# Side-chain changes in a minibinder against QueE

The target is 7-carboxy-7-deazaguanine synthase (QueE) from Hyperthermus butylicus.

Target sequence: MSRSARRKTSALNTVLRVVEVFASIQGEGPFTGTYSVFVRLAGCNLRCPFCDTRYAWSLEAGKPLGVEELVEEIARYEPSLVVITGGEPLLQRHPLNSLVEGLESLGLRVQLETNGILPAPARDEQLWRVYHVVSPKDVPVRVPGAKLHPSWVDYARATGRAWFKFLVANEQHVREVAEYVAKLGIPRSRVYIMPLTPEKLDMKELLELHSRIASLAVKWRLNFSPRLHLLVQLP

Starting binder sequence: SKIYVQIFFEADDPEELKKALEELIKLAKELGAKVEYFIEGNRVWIIIEGLSEEVAEKIAEEALKLAEEYGLEVEVMIIKWKNGKEVWIYKEK

In silico complex, binder last:
């Protein structure tokens, strides 16, 4: 089902399809360790082999919630960070900008998680002002149609509010990521590599994988992202 | 279902893109499959599910055929379960 530009736009502009809202710790990327409220939006334009949140793929997985109601629900958690994720949140771009406006009016810090396929925020969007962690899906494993939109690099340079995060399992993947970011002109200071966790690892295996990928991050002079929530067994 | 076909089309001409999309949706519906798609500019992402393996192969082959017919860039992947593991199969012209 496409995101429609059809006539009932006023109702669609104030409603988001939401899978879940919950409090936890941001376990990944530059804000690792921050007390956060996660807002998982329904719908994704990709079907990635390593997706942890397959239950959010279909737009049908989400419940319609009014933006004002959602802002109030989020505010009651008193979060230090609001993480908007999904699926792919930019599929619901217009009402998402309304949500961001509401959250920012309360002084809440917002971070978006995106696969980077749809264009980066324009200067006149509320999304322009928030933080973004962009996870390209065309390297090291290529997903159909997953080419990173070039505007994300321009946005990161113009604003300093975007970082790029890559799942890796081994040094060959790290090499491919390094080549990719160099080709695109993404500085190493904006790049995170993160362990690609197999479907099931025990805690010892999980720690060993973290150790290996962290060592590679040091070797290749890239930032390391844990999957901290997995290590401390939080959602 | 545990079988998905993931299709990406890109075109210089959005009318050719739309024609290919419409034919693919029609085929998928005739075969009883569920279709979701997302359009942005000259690009479309199409996800089809609720398939048997045989139907998934037919849809993947038709997507490649339509791309050639309408002069589209195309990427096609079948995602299925085999021996308790998820398998990703790229389909090529």
């Amino acid at each position: 089902m496409s995101r429609s530009a059809r006539r009932k736009t006023s109702a669609l502009n104030t409603v988001l399809r939401v899978v879940e809202v919950f409090a936890s710790i941001q376990g990944e990327g530059p804000f690792t360790g921050t007390y956060s409220v996660f807002v998982r939006l329904a719908g994704c334009n990709l079907r990635c082999p390593f997706c942890d949140t397959r239950y959010a793929w279909s737009l049908e997985a989400g419940k319609p919630l009014g933006v004002e109601e959602l802002v109030e629900e989020i505010a009651r958690y008193e979060p230090s960070l609001v993480v908007i994720t999904g699926g792919e949140p930019l599929l619901q771009r217009h009402p998402l900008n309304s949500l961001v406006e509401g959250l920012e009016s309360l002084g809440l810090r917002v971070q978006l998680e995106t696969n980077g396929i749809l264009p980066a925020p324009a200067r006149d969007e509320q999304l322009w002002r928030v933080y973004h962690v962009v996870s390209p899906k065309d390297v090291p494993v290529r997903v159909p149609g997953a080419k990173l939109h070039p505007s994300w690099v321009d946005y990161a340079r113009a604003t300093g509010r975007a970082w790029f995060k890559f799942l890796v399992a081994n040094e060959q993947h790290v090499r491919e990521v390094a080549e990719y970011v160099a080709k695109l002109g993404i500085p190493r200071s904006r790049v995170y590599i993160m362990p690609l966790t197999p479907e099931k690892l025990d805690m010892k295996e999980l720690l060993e994988l973290h150790s290996r990928i962290a060592s590679l991050a040091v070797k290749w002079r890239l930032n390391f992202s844990p999957r901290l929530h997995l290590l401390v067994q939080l959602p | 279902s545990k079988i998905y076909v993931q299709i990406f089309f890109e075109a210089d001409d959005p009318e050719e893109l739309k024609k290919a999309l419409e034919e693919l949706i029609k085929l998928a519906k005739e075969l009883g499959a569920k279709v979701e798609y997302f359009i942005e500019g000259n690009r479309v992402w199409i996800i089809i599910e609720g398939l048997s393996e045989e139907v998934a192969e037919k849809i993947a082959e038709e997507a490649l055929k339509l791309a050639e017919e309408y002069g589209l860039e195309v990427e096609v992947m079948i995602i299925k379960w085999k021996n308790g593991k998820e398998v990703w199969i790229y389909k090529e012209k």

All structures and effects on binding described here are computed predictions, not measurements.

## The binder's tail, first strands and helix

The first variant carries Lys91→Val, at a loop position in the binder's tail that makes no lasting contact with the target. It is predicted to leave the binder about as able to bind as before. Valine does not engage the target either, which probably explains the result, and the starting design remains the parent sequence.

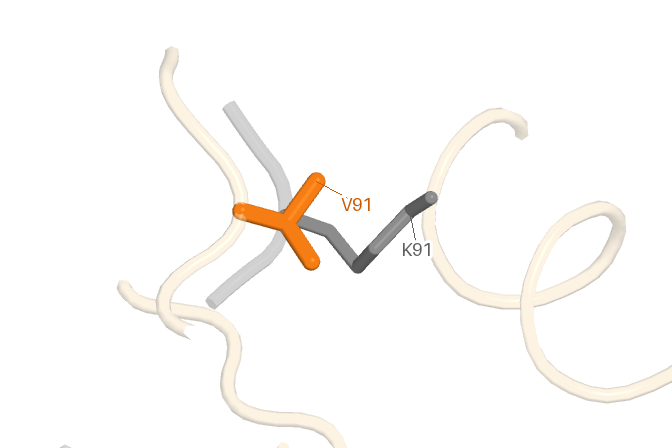
Lys91→Val is shown with the old side chain in gray and the new one in orange; target residues, blue in close-ups, are too distant to appear. Dashes in these pictures mark polar contacts in a single prediction; a bond that most other predictions lack is treated as absent in the text.

Gln6→Tyr and Phe38→Trp alter the first and second strands. Gln6 lies against target Leu46, Arg47 and Pro144 and hydrogen-bonds to the Arg47 backbone, while Phe38 rests on target Cys44, Asn45 and Leu91. According to the prediction, this variant binds worse than the parent sequence, and it is dropped. Trp38 keeps the same partners, but Tyr6 leaves target Arg47 and bonds to the backbone of target Asn45 and Pro144. Losing glutamine's hydrogen bond may be the cost, although neither change is tested alone.

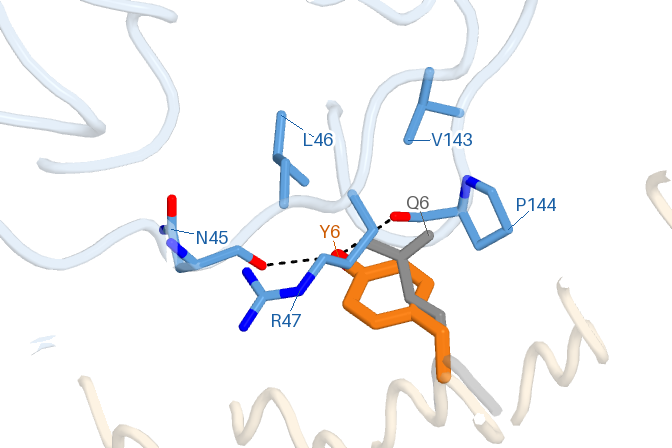
Gln6→Tyr is shown with target Asn45, Leu46, Arg47, Val143 and Pro144.

Leu27→Lys, in the first helix, and Lys91→Thr replace residues with no stable partner on the target. Predicted affinity stays about as it is, and neither change is kept. Both new side chains also stay off the target, consistent with positions that contribute little to the interface.

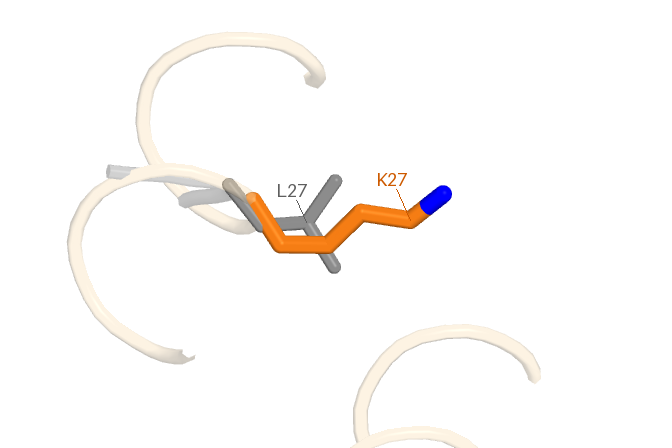
Leu27→Lys is shown with no target residue near enough to draw.

## The fourth strand and its target partners

Ile79→Met replaces a fourth-strand residue that only grazes target Arg47, and Lys93→Glu replaces a tail residue outside the interface. The variant is expected to leave the binder better able to bind, and it becomes the parent sequence. Met79 now lies against target Arg47, as does binder Tyr4, while Glu93 finds no partner. The longer, unbranched methionine plausibly reaches the arginine's nonpolar stem more easily, though this variant does not separate the two changes.

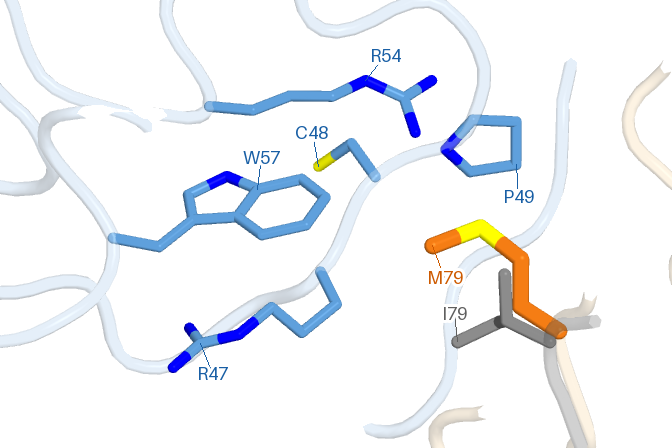
Ile79→Met is shown with target Arg47, Cys48, Pro49, Arg54 and Trp57.

Glu40→Val and Glu75→Phe make two acidic positions hydrophobic. Glu40, on the second strand, touches target Leu118 and Pro119; Glu75, on the fourth, touches target Pro144 and hydrogen-bonds to the backbone of target Gly145. In the prediction, this variant binds far worse than the parent sequence, and it is discarded. The binder cannot be placed reliably on the target, so its new contacts are unknown. Phenylalanine cannot replace glutamate's side-chain hydrogen bonding, which is one possible cause, but Val40 may also contribute.

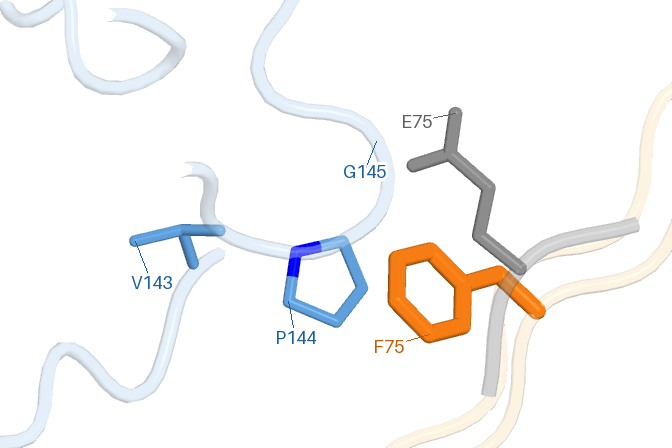
Glu75→Phe is shown with target Val143, Pro144 and Gly145.

## The fifth strand and target Arg54

The next variant combines Glu86→Tyr with Lys91→Val in the tail. Glu86, on the fifth strand, forms a salt bridge with target Arg54 and a hydrogen bond to the backbone of target Phe50. The pair leaves computed affinity essentially unchanged and is not adopted. Tyr86 lies against target Pro49, Arg54 and Trp57, so its aromatic packing may roughly offset the lost polar interactions in this background.

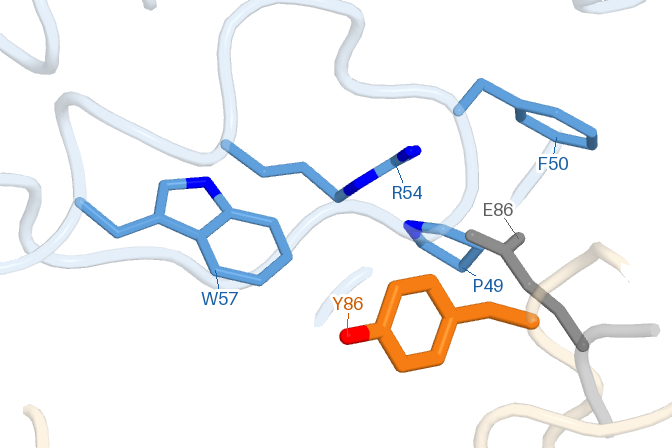
Glu86→Tyr is shown with target Pro49, Phe50, Arg54 and Trp57.

Glu86→Tyr and Lys91→Val are then joined by Lys82→Thr, at a fourth-strand position with no regular target contact. This variant is predicted to leave the binder about as able to bind, so the parent sequence stands. Tyr86 finds the same partners as in the previous variant, and Thr82 finds none. Binder Trp88 gains target Arg142 and Val143 while binder Phe8 loses target Pro144, apparently to little net effect.

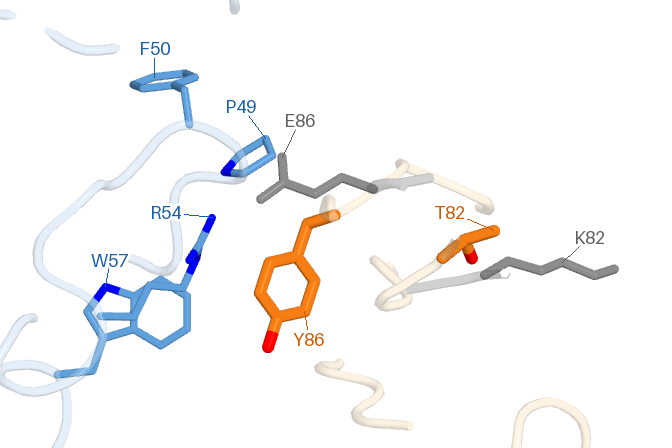
Glu86→Tyr and Lys82→Thr are shown with target Pro49, Phe50, Arg54 and Trp57.

## The third strand and target Asn45

Ile47→Met changes a third-strand residue that sits against target Asn45 and Arg47. According to the prediction, the variant binds slightly better than the parent sequence, which it replaces. Met47 keeps the same partners, while binder Met79 gains target Pro49 and binder Tyr4 loses target Arg47. These shifts do not clearly explain the small gain.

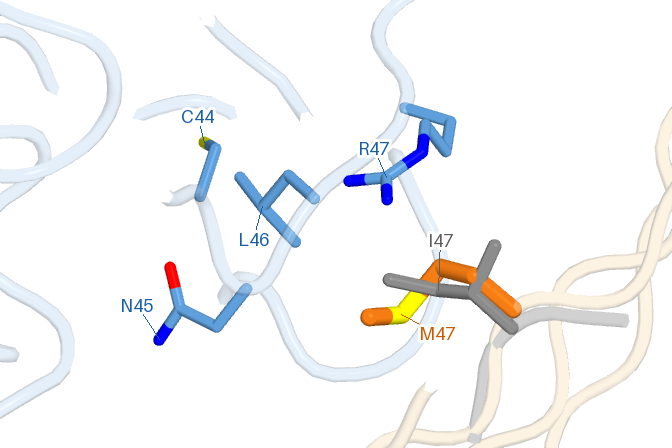
Ile47→Met is shown with target Cys44, Asn45, Leu46 and Arg47.

Lys34→Tyr and Trp45→Thr come next. Lys34, on the second strand, forms a salt bridge with target Glu60. Trp45, on the third, covers target Asn45, Ile117 and Gly145 and hydrogen-bonds to the Gly145 backbone. The changes greatly weaken predicted affinity and are not kept. Tyr34 has no stable partner, and Thr45 reaches only target Asn45. The binder shifts, and its Tyr4, Glu40 and Arg43 lose their contacts with target Trp57, Leu118 and Ile117, respectively. Threonine is probably too small to span the target loops that tryptophan bridges, though the lost salt bridge could matter too.

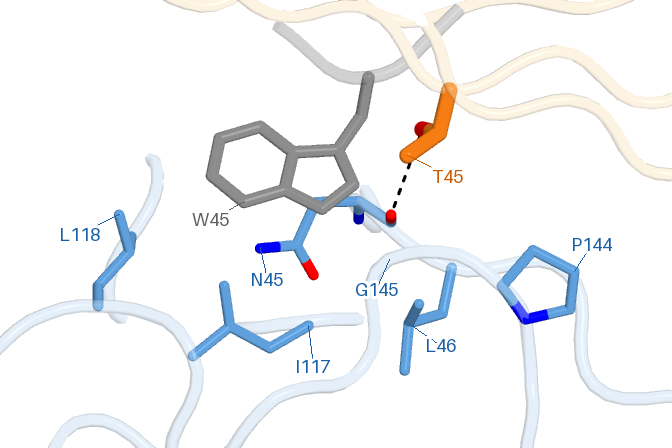
Trp45→Thr is shown with target Asn45, Leu46, Ile117, Leu118, Pro144 and Gly145.

Met47→Ile and Glu93→Lys restore starting residues and are combined with Glu86→Tyr. In the parent sequence, Met47 touches target Asn45 and Arg47, Glu86 now touches only target Pro49, and Glu93 has no partner. The variant is expected to leave the binder better able to bind, and all three changes are carried forward. Ile47 keeps methionine's partners, Lys93 stays free, and Tyr86 spreads across target Pro49, Arg54 and Trp57. Elsewhere, binder Glu75 gains a salt bridge with target Arg142, and binder Tyr4 and Trp88 gain target Arg47 and Phe50, respectively. Tyrosine's broader packing is a plausible contributor, but the earlier Tyr86 variants show no gain, so any benefit seems to depend on the rest of the sequence.

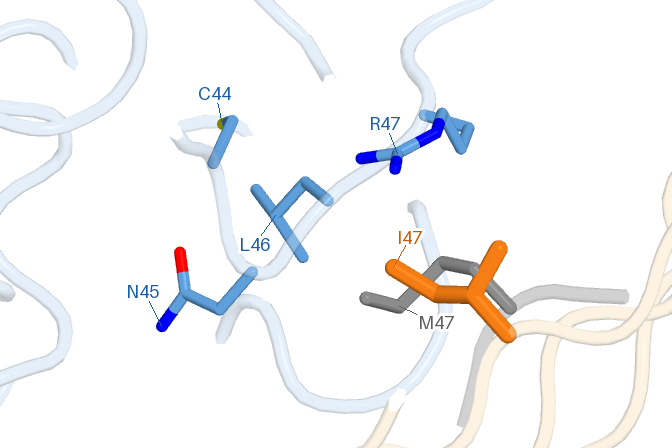
Met47→Ile is shown with target Cys44, Asn45, Leu46 and Arg47.

## The sheet near target Arg142 and Arg54

Glu49→Met, Tyr90→Arg and Lys91→Val are made together. Of the old residues, only Tyr90, on the fifth strand, engages the target, lying against its Arg142 and hydrogen-bonding to that residue's backbone. The prediction has this variant binding far worse than the parent sequence, and it is dropped. Arg90 and Val91 make no lasting contact, and Met49, on the third strand, only brushes target Arg54. A positive side chain may be poorly suited beside target Arg142, but the loss cannot be assigned to one change.

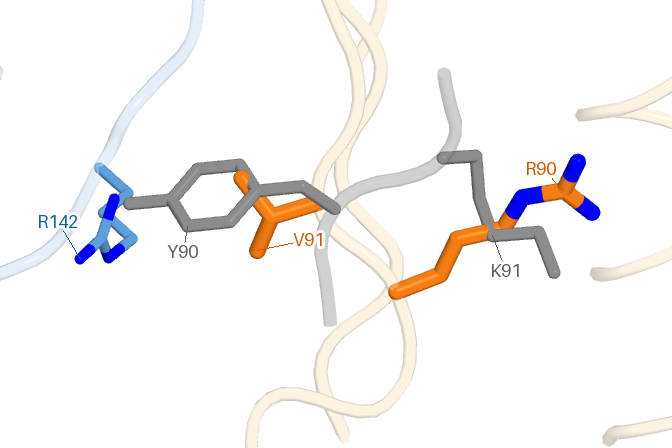
Tyr90→Arg and Lys91→Val are shown with target Arg142, with the old binder superimposed on the new pose.

Lys82→Thr and Lys91→Val replace two lysines that have no stable target contact. Modelled affinity weakens slightly, and the parent sequence is retained. Neither new residue engages the target, so the contacts offer no explanation.

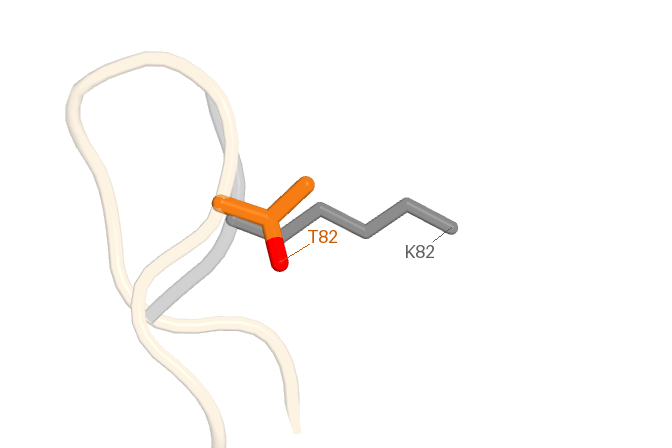
Lys82→Thr is shown with no target residue within drawing range.

Another variant combines Lys82→Thr and Lys91→Val with Tyr86→Glu, replacing the ring that rests on target Pro49, Arg54 and Trp57. It is predicted to leave the binder less able to bind and is not kept. Glu86 touches target Pro49, bonds to the backbone of target Phe50 and forms a salt bridge with target Arg54, but misses target Trp57. Binder Tyr90 also loses its hydrogen bond to target Arg142. The decline exceeds that from the two lysine changes alone, suggesting that aromatic packing at position 86 is worth more than a charge pair in this background.

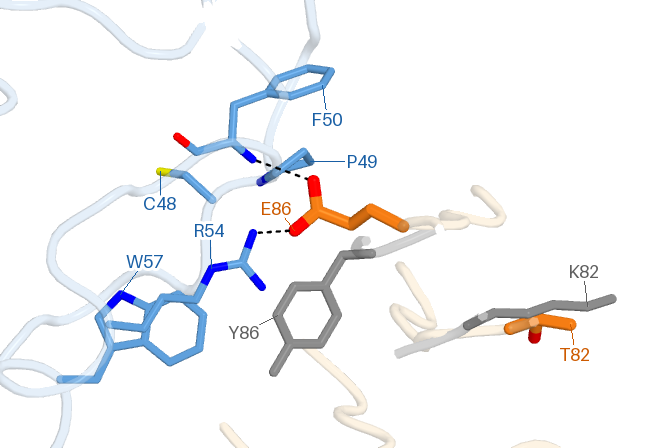
Tyr86→Glu and Lys82→Thr are shown with target Cys48, Pro49, Phe50, Arg54 and Trp57.

Tyr90→Arg and Lys91→Val, made as a pair, replace the tyrosine beside target Arg142 and its unengaged neighbor. According to the prediction, the variant binds worse than the parent sequence, and it is set aside. Arg90 keeps tyrosine's contacts here, but binder Glu75 loses its salt bridge with target Arg142, and binder Trp45 and Ile47 lose target Asn45. A new salt bridge between binder Lys85 and target Glu199 apparently does not compensate. Since Lys91→Val alone is neutral in the starting design, Arg90 is the likelier cause, perhaps through its charge. The larger loss when Glu49→Met is included suggests that this change adds a cost of its own.

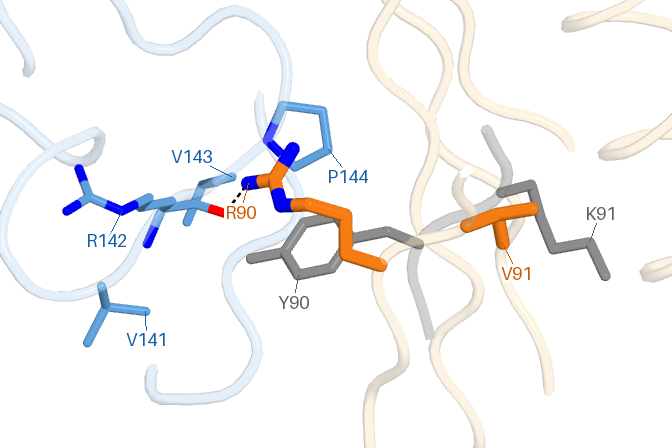
Tyr90→Arg and Lys91→Val are shown with target Val141, Arg142, Val143 and Pro144.

## The whole interface

The best design differs from the start only by Ile79→Met and Glu86→Tyr. It is predicted to bind far better than the starting binder, and its interface is modelled with confidence.

Final binder sequence: SKIYVQIFFEADDPEELKKALEELIKLAKELGAKVEYFIEGNRVWIIIEGLSEEVAEKIAEEALKLAEEYGLEVEVMIMKWKNGKYVWIYKEK

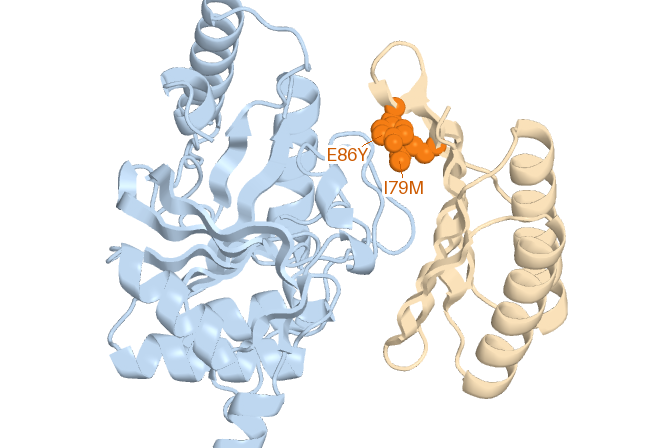
The final complex is shown with the target in pale blue, the binder in pale orange and the changed side chains, Met79 and Tyr86, as orange spheres.

The predictions favor a sheet that covers this loop-rich site with aromatic and aliphatic side chains. Around target Arg47, Pro49, Arg54 and Trp57, they favor a long, flexible methionine at binder position 79 and, in the final background, tyrosine at 86, alongside binder Tyr4, Trp81 and Trp88. Binder position 47 accepts isoleucine or methionine, while binder Phe38 and Trp45 supply broad rings around target Asn45.

The favored designs also keep their polar anchors. Binder Gln6, Arg43 and Tyr90 bond to the target backbone at Arg47, Ile117 and Arg142, respectively, and binder Trp45 and Glu75 do so at Gly145. Binder Lys34, Glu36 and Glu75 pair with target Glu60, Arg47 and Arg142.

The predictions disfavor arginine at binder position 90, especially with methionine at 49. They also disfavor larger rings at 6 and 38, hydrophobic residues at 40 and 75, and tyrosine at 34 with a small residue at 45, although each of these pairs is tested only together. Changes at binder positions 27, 82 and 91, which do not engage the target, offer no predicted gain.